# Side-chain replacements in a minibinder against a Haladaptatus DUF7344 protein

Target, a DUF7344 domain-containing protein from Haladaptatus (possibly just one domain of it): MTNSPNVSDDTTAQLDQIFDILAHNHRRHALSYLIARDDGVASITELLECVGESAPDGVTGDTDSESTKNLQLSLTHIHLPKMDAAGIIDYDTRSETAHYHETRRLEQYLALAEKIGVQG

Starting minibinder, 91 residues: SPLSVEEMGERLRKKVIKEGKKFLRTEEDGNAFVAELKPDNSIYFYVLDMESEDILFEALVSEDGKIISEKLKSEEDKEMGLNVFYEMLLR

Computed backbone of the complex, before any changes:
Amino acid sequence: MTNSPNVSDDTTAQLDQIFDILAHNHRRHALSYLIARDDGVASITELLECVGESAPDGVTGDTDSESTKNLQLSLTHIHLPKMDAAGIIDYDTRSETAHYHETRRLEQYLALAEKIGVQG
Amino acid sequence: SPLSVEEMGERLRKKVIKEGKKFLRTEEDGNAFVAELKPDNSIYFYVLDMESEDILFEALVSEDGKIISEKLKSEEDKEMGLNVFYEMLLR
Repeated sequence: MTNSPNVSDDTTAQLDQIFDILAHNHRRHALSYLIARDDGVASITELLECVGESAPDGVTGDTDSESTKNLQLSLTHIHLPKMDAAGIIDYDTRSETAHYHETRRLEQYLALAEKIGVQG
Repeated sequence: SPLSVEEMGERLRKKVIKEGKKFLRTEEDGNAFVAELKPDNSIYFYVLDMESEDILFEALVSEDGKIISEKLKSEEDKEMGLNVFYEMLLR
């Protein structure tokens, strides 16, 4: 019935982007690791090791060969590029290094999401 | 695609080397298309569904142009993959 929309502005789009980034556990784990670094920098190898250790069933025999390959491809070609496109990190594909750009609102939401998700 | 998997591999390997990168990557229709040079100079190229994270098609071609391995979920996925890789060669 109203002629004008009650939503949609640049703030809403920014929040949607942050929540889209935080909607995946591998992206949350990678960001938590990067945020904890003094310089906000990590190599793909460091990220793969961190995210692989945080897998929900962690100690299963399937974490070594095929699971690690799939995680590496997904991290390298899905998750890091998505976070880079959102401006949350810079990912240098030549050096295979990610650099987190401080985003206080993302850190606040990530901390909340980790409290809820970790209890599972 | 007018190229066989062997011919595609050879062309992608040359392009990756010429550009001085570890891999070429593009996105189309929710898929990532990647061609990466392995340490032994073989070329590994594959199609990754960005939503499911499944590999829809993959091939590993040796430096001398022989298929080392090839896996696909369907012939349609392979044909789509080869078409997009061909477009990458034209860039």

The site was a mostly helical patch of the target, including Lys69, Leu73, Ser74, His77, Ile78 and His79, plus His24 in a loop. The binder met it with four strands and their loops. Target His77 was the hub, contacted by binder Phe23, Arg25, Val34 and Tyr46.

All structures and outcomes here come from a model's assessment of the interface, not from measurement. A script chose the replacements, applying each round's changes to the running best.

## Round 1: Y44Q, E53L, E58R

Together, these replacements made predicted binding much weaker. Binder Tyr44, on strand 3, had only grazed target Lys69 and Leu73. Loop residue Glu53 had hydrogen-bonded to target His24 and His79, while Glu58, on strand 4, had formed a salt bridge with target Lys69. The variant had no reliable pose, and the loss could not be assigned to any one change.

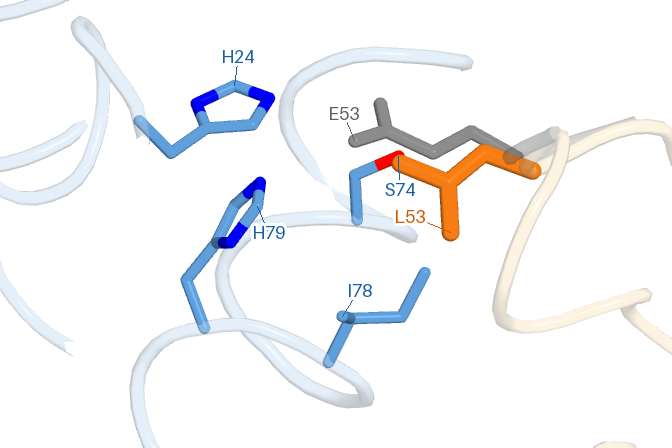
E53L overlaid on the earlier pose near target His24, Ser74, Ile78 and His79, with the old side chain gray, the new one orange and target residues blue. The close-ups each come from a single predicted structure, whose polar contacts are dashed; a bond that most other predictions lack is treated as absent in the text.

## Round 2: V34S

V34S underperformed the starting design in silico. On strand 2, binder Val34 had packed against target His77, and serine hydrogen-bonded to that residue instead. Binder Lys22 also lost its hydrogen bond to the backbone of target Arg94. A small hydroxyl group was apparently poor compensation for valine's nonpolar contact with the ring.

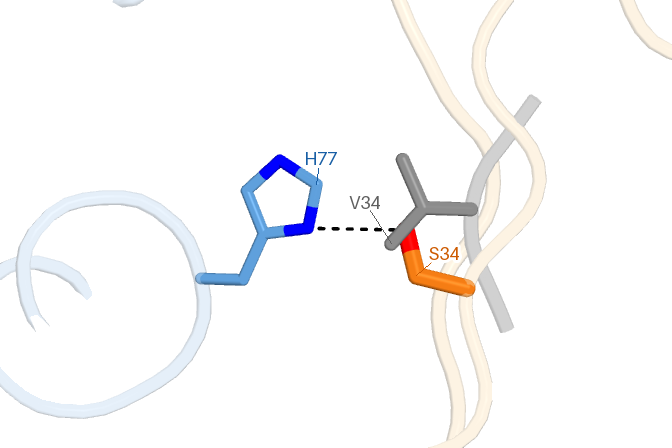
V34S beside target His77.

## Round 3: V34E, E53K

This pair was expected to hurt badly. It put a negative charge where binder Val34 had touched target His77, and a positive one where Glu53 had hydrogen-bonded to target His24 and His79. Either could have been disruptive, but no dependable pose emerged to show what happened. The start remained the running best.

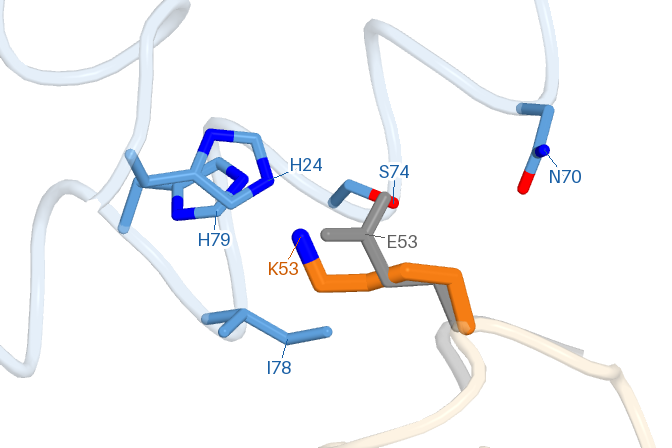
E53K overlaid on the earlier pose near target His24, Ser74, Ile78 and His79.

## Round 4: V34W

With V34W, predicted binding was weaker. Tryptophan still packed against target His77, but binder Phe23 lost its own contact there, Leu48 traded target Ile78 for Ser74, and Lys22 lost its backbone hydrogen bond to target Arg94. The bulky indole probably crowded its neighbors.

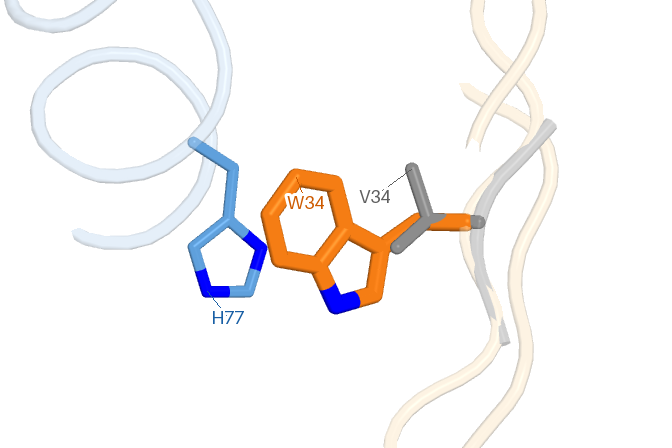
V34W beside target His77, with the old binder overlaid on the new pose.

## Round 5: E28K, S52T

The double replacement outperformed the start in silico and became the running best. Neither binder position 28, on strand 1, nor position 52, in a loop, touched the target consistently before or after. Reversing a charge or adding a branched side chain might have acted indirectly, but the contacts did not explain the gain.

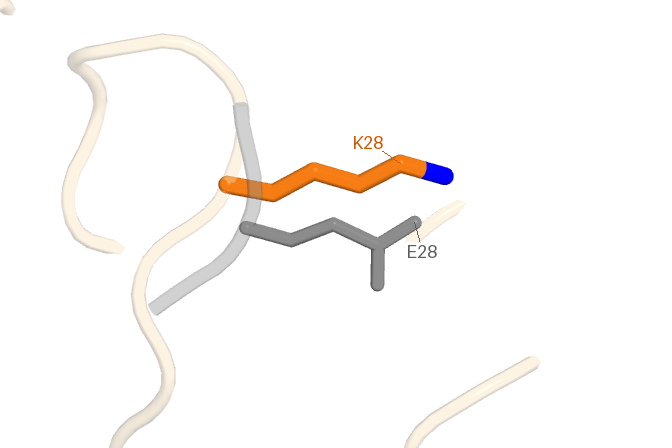
E28K, with no target residue close enough to be drawn.

## Round 6: F23L, E58K

Predicted binding was far weaker with these two. Binder Phe23, on strand 1, had packed against target His77 and Thr93, whereas leucine merely brushed His77. At binder position 58, lysine swapped the salt bridge with target Lys69 for one with Glu66. Losing the broad aromatic face was a plausible cause, though the charge reversal could also have contributed.

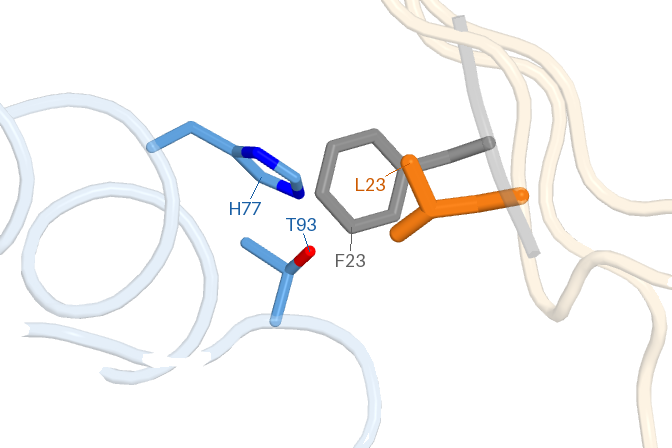
F23L near target His77 and Thr93.

## Round 7: E53L

On its own, E53L was expected to help, and it joined the running best. Binder Glu53 had hydrogen-bonded to target His24, Ser74 and His79 and packed against Ser74 and Ile78. Leucine instead settled against target His26 and Leu71, with a backbone hydrogen bond to Asn70.

The pose shifted as well. Binder Phe23 exchanged target Thr93 for Pro81, Arg25 gave up its bond to the His77 backbone and packed against Ile78, and Leu48 left Leu73. Binder Glu27 gained a salt bridge with target Lys82. Nonpolar packing and the new seating seemed to outweigh the lost hydrogen bonds. The same replacement had been part of the losing trio in round 1, so a combination's result could hide a useful change.

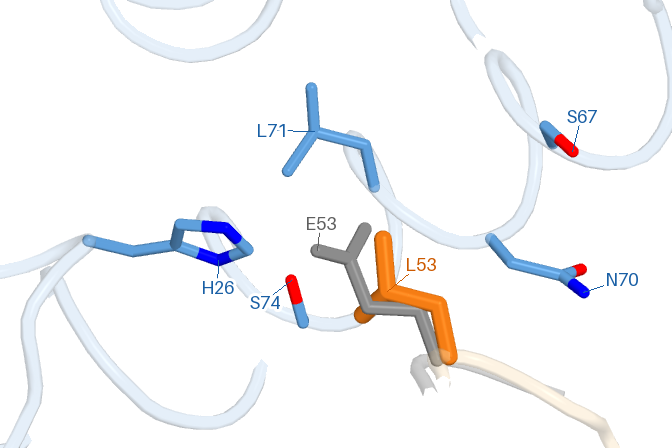
E53L near target His26, Asn70, Leu71 and Ser74, with the old binder overlaid on the new pose.

## Round 8: V34Y

V34Y underperformed the running best in silico. Tyrosine kept valine's contact with target His77 and also reached Thr76, but the binder adopted a different pose. As with tryptophan, a large ring seemed hard to accommodate at binder position 34, even though it touched more of the target.

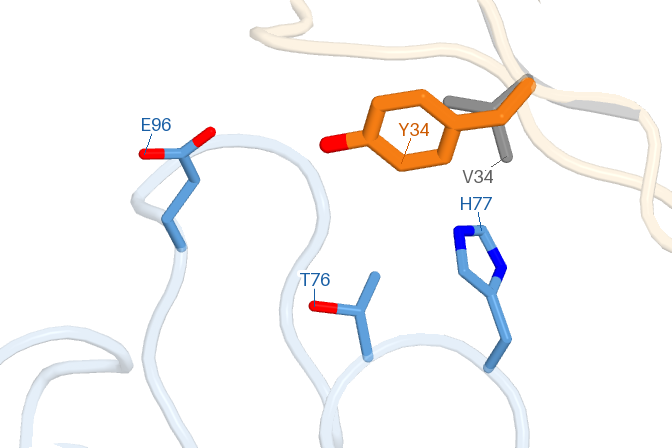
V34Y near target Thr76, His77 and Glu96, with the old binder overlaid on the new pose.

## Round 9: F23I, E27H

These strand 1 replacements left predicted binding much weaker. Binder Phe23 had lain against target His77 and Pro81, and Glu27 had paired with target Lys82. Isoleucine lacks the flat ring and histidine lacks the negative charge, so both interactions may have suffered. The variant could not be placed with confidence.

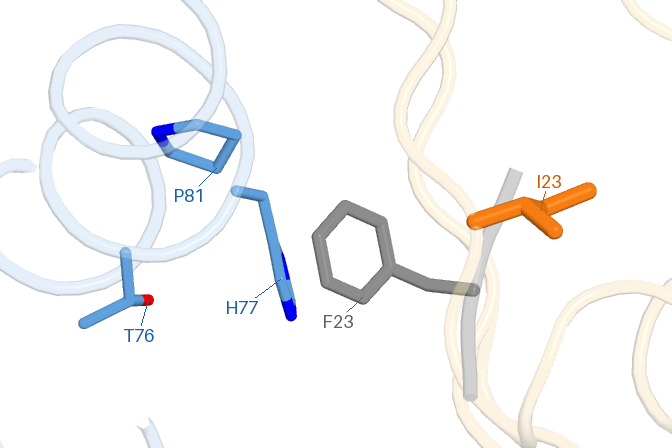
F23I overlaid on the earlier pose near target Thr76, His77 and Pro81.

## Round 10: E36N

E36N alone was expected to hurt severely. Binder Glu36, on strand 2, had packed against target His77, and with asparagine the complex had no trustworthy pose. The new side chain was both shorter and uncharged, so reach or charge might have mattered. One modest packing contact did not fully explain so large an effect.

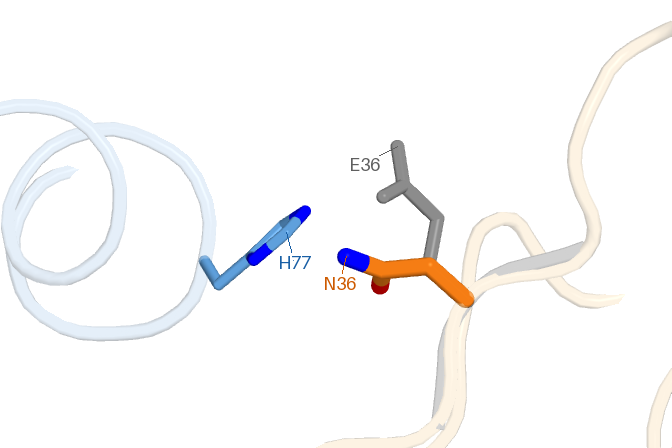
E36N overlaid on the earlier pose beside target His77.

## Round 11: E27K, V34I

The pair underperformed by a wide margin in silico. Lysine at binder position 27 replaced the salt-bridge partner of target Lys82 with a like charge, and isoleucine added a carbon where Val34 had met target His77. Repulsion was the more obvious suspect, but there was no convincing pose and the two effects were not separated.

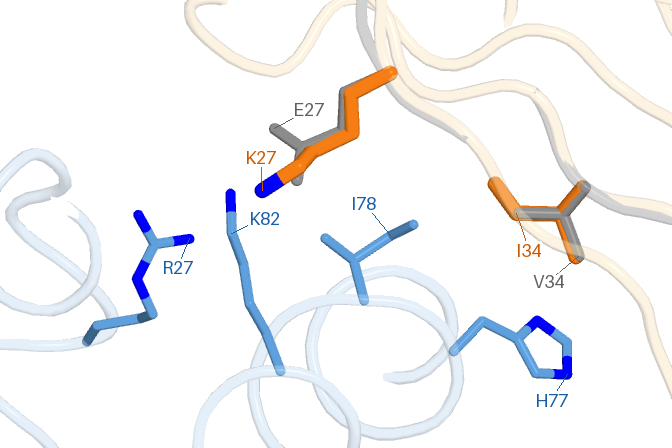
E27K and V34I overlaid on the earlier pose near target Arg27, His77, Ile78 and Lys82.

## Round 12: E27R

Predicted binding was far weaker with E27R. Arginine could not reproduce the salt bridge from binder Glu27 to target Lys82, and no reliable pose was found. This single replacement supported the inference that the position needed a negative charge, consistent with the losses in the variants carrying histidine or lysine there.

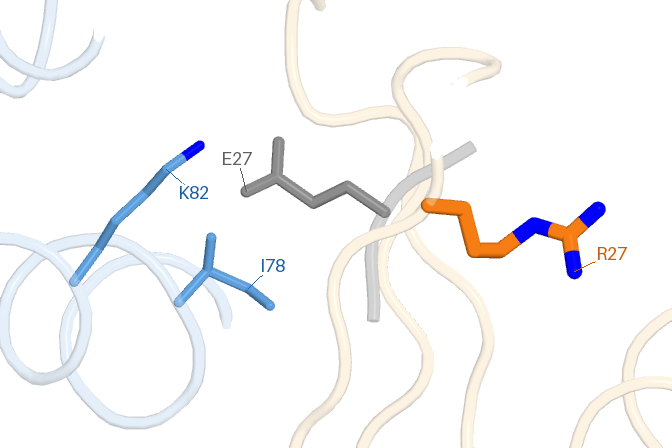
E27R overlaid on the earlier pose near target Ile78 and Lys82.

## Round 13: L48Q, D54E

These replacements left predicted binding essentially unchanged and were not kept. Binder Leu48, on strand 3, had packed against target Asn70 and Ser74, while glutamine hydrogen-bonded to the Asn70 backbone. Loop position 54 only skimmed Asn70 with either acid, and binder Glu27 picked up contact with target Ile78. On this partly polar surface, a hydrogen bond may have been a fair trade for packing.

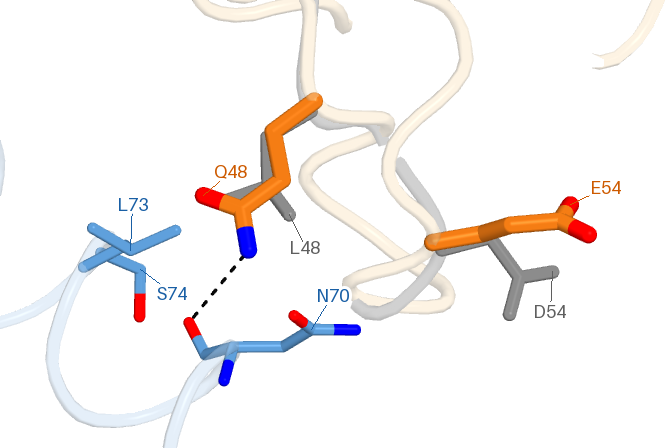
L48Q and D54E near target Asn70, Leu73 and Ser74.

## Round 14: V34G, Y44M

This combination was expected to hurt a great deal. Glycine removed the binder side chain that had packed against target His77, and it also tends to destabilize strands. Methionine replaced binder Tyr44, which lay at the fringe of target Lys69 and Leu73 but might have supported the binder's own fold. The pose was too uncertain to show which mattered.

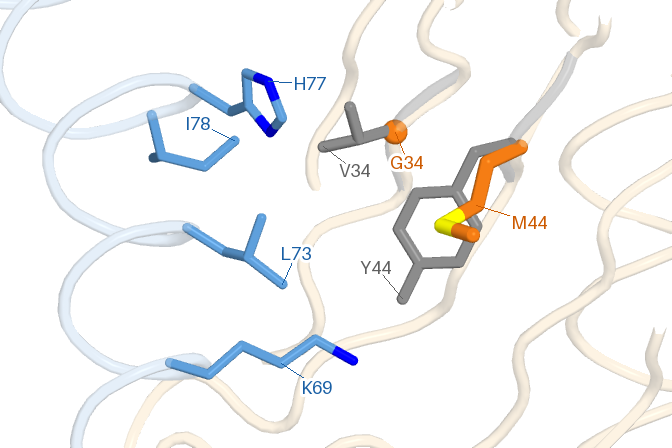
V34G and Y44M overlaid on the earlier pose near target Lys69, Leu73, His77 and Ile78.

## Round 15: L53M

L53M performed about the same as the running best in silico, so leucine stayed. Methionine kept the packing against target His26 and Leu71 and the backbone hydrogen bond to Asn70, and binder Tyr44 gained contact with target Leu73. The spot appeared to accept either nonpolar side chain of roughly this size.

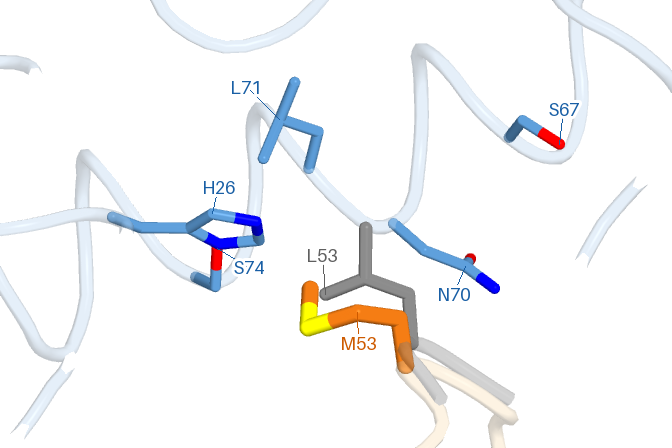
L53M near target His26, Asn70, Leu71 and Ser74.

## Round 16: Y44Q, M50Q

The two glutamines made predicted binding much weaker, leaving no credible pose. Binder Met50, in a loop, had packed against target Ile78 and made a backbone hydrogen bond to His24, while Tyr44 had made only glancing contact. Both changes put a polar amide in place of a more hydrophobic group. Every variant lacking Tyr44 had fared poorly, though each had carried other replacements too.

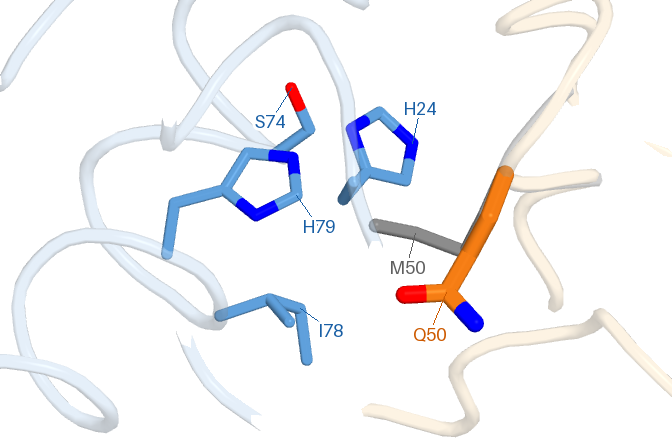
M50Q overlaid on the earlier pose near target His24, Ser74, Ile78 and His79.

## Round 17: L48M, M50L, E58R

This trio outperformed the running best in silico, and all three were carried forward. Binder Met48 kept leucine's contacts with target Asn70 and Ser74 and added Leu73. Leu50 retained the backbone hydrogen bond to target His24 but no longer packed against Ile78, which binder Glu27 now touched. Arg58 gave up the salt bridge with target Lys69 and found no steady partner.

Methionine's longer reach was a plausible benefit, but no replacement was tested alone. The Lys69 salt bridge, at least, appeared dispensable in this design.

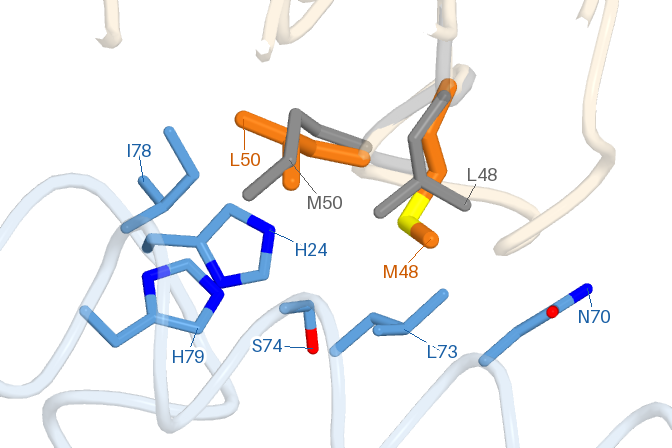
M50L and L48M near target His24, Asn70, Leu73, Ser74 and Ile78.

## Round 18: F23Y, Y46W, I55L

Predicted binding was far weaker with this set. Binder Tyr23 kept target His77 but lost Pro81. On strand 3, Trp46 still packed against target Leu73 and His77 but lacked tyrosine's hydrogen bond to His77. Loop residue Leu55 touched target Asn70 as isoleucine had. Binder Arg25 and Val34 also lost target Ile78, and Glu36 lost His77. The larger aromatics may have disturbed the close fit around His77, although neither was tested separately.

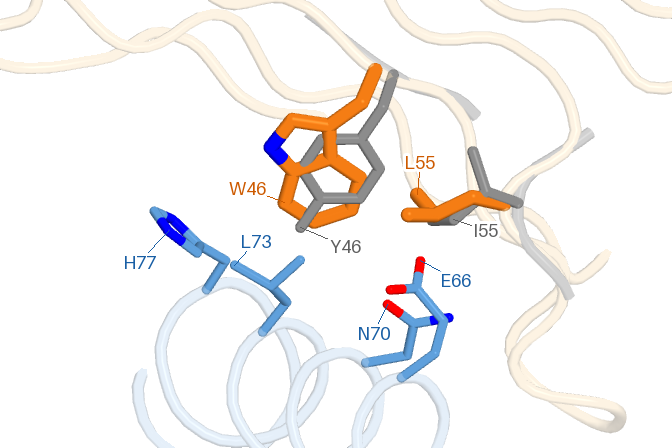
Y46W and I55L near target Glu66, Asn70, Leu73 and His77.

## The overall best design

The round 17 design was the best overall, carrying E28K, L48M, M50L, S52T, E53L and E58R. Its predicted binding was much stronger than the start's, and its interface was modelled with confidence.

Final sequence: SPLSVEEMGERLRKKVIKEGKKFLRTEKDGNAFVAELKPDNSIYFYVMDLETLDILFRALVSEDGKIISEKLKSEEDKEMGLNVFYEMLLR

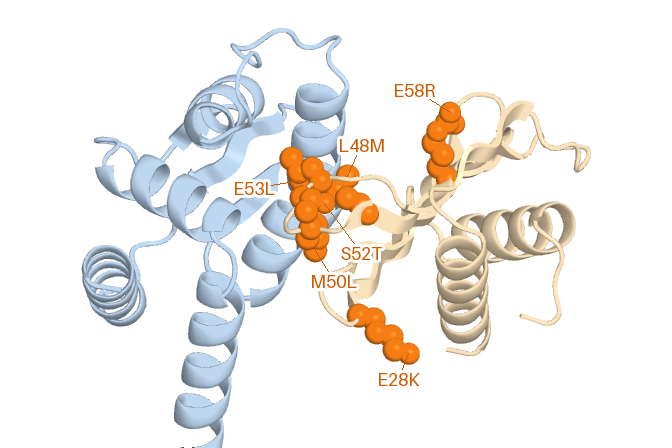
The whole final complex, with the target pale blue, the binder pale orange and side chains that differ from the start as orange spheres.

## What this target wants from a binder

The predictions favored a snug enclosure around target His77. Binder Phe23 bridged it to Pro81, Tyr46 supplied both packing and a hydrogen bond, and Val34 and Glu36 completed the group. Position 34 did best with compact, nonpolar valine, which shared target Ile78 with binder Arg25, Glu27 and Ala32. Support for Phe23 and Tyr46 came only from combined replacements.

On either side, the predictions favored an acid at binder position 27, facing target Lys82, and leucine or methionine at 53, against target His26 and Leu71. Binder Met48 covered target Asn70, Leu73 and Ser74, though that position seemed more tolerant. Binder Ile55 also touched Asn70, and Leu50 held target His24 through a backbone hydrogen bond.

The clearest changes to avoid, judging by the predictions, were a positive charge at binder position 27, asparagine at 36, and serine or a large aromatic at 34. Replacing Tyr44 also called for caution, despite how little it touched the target.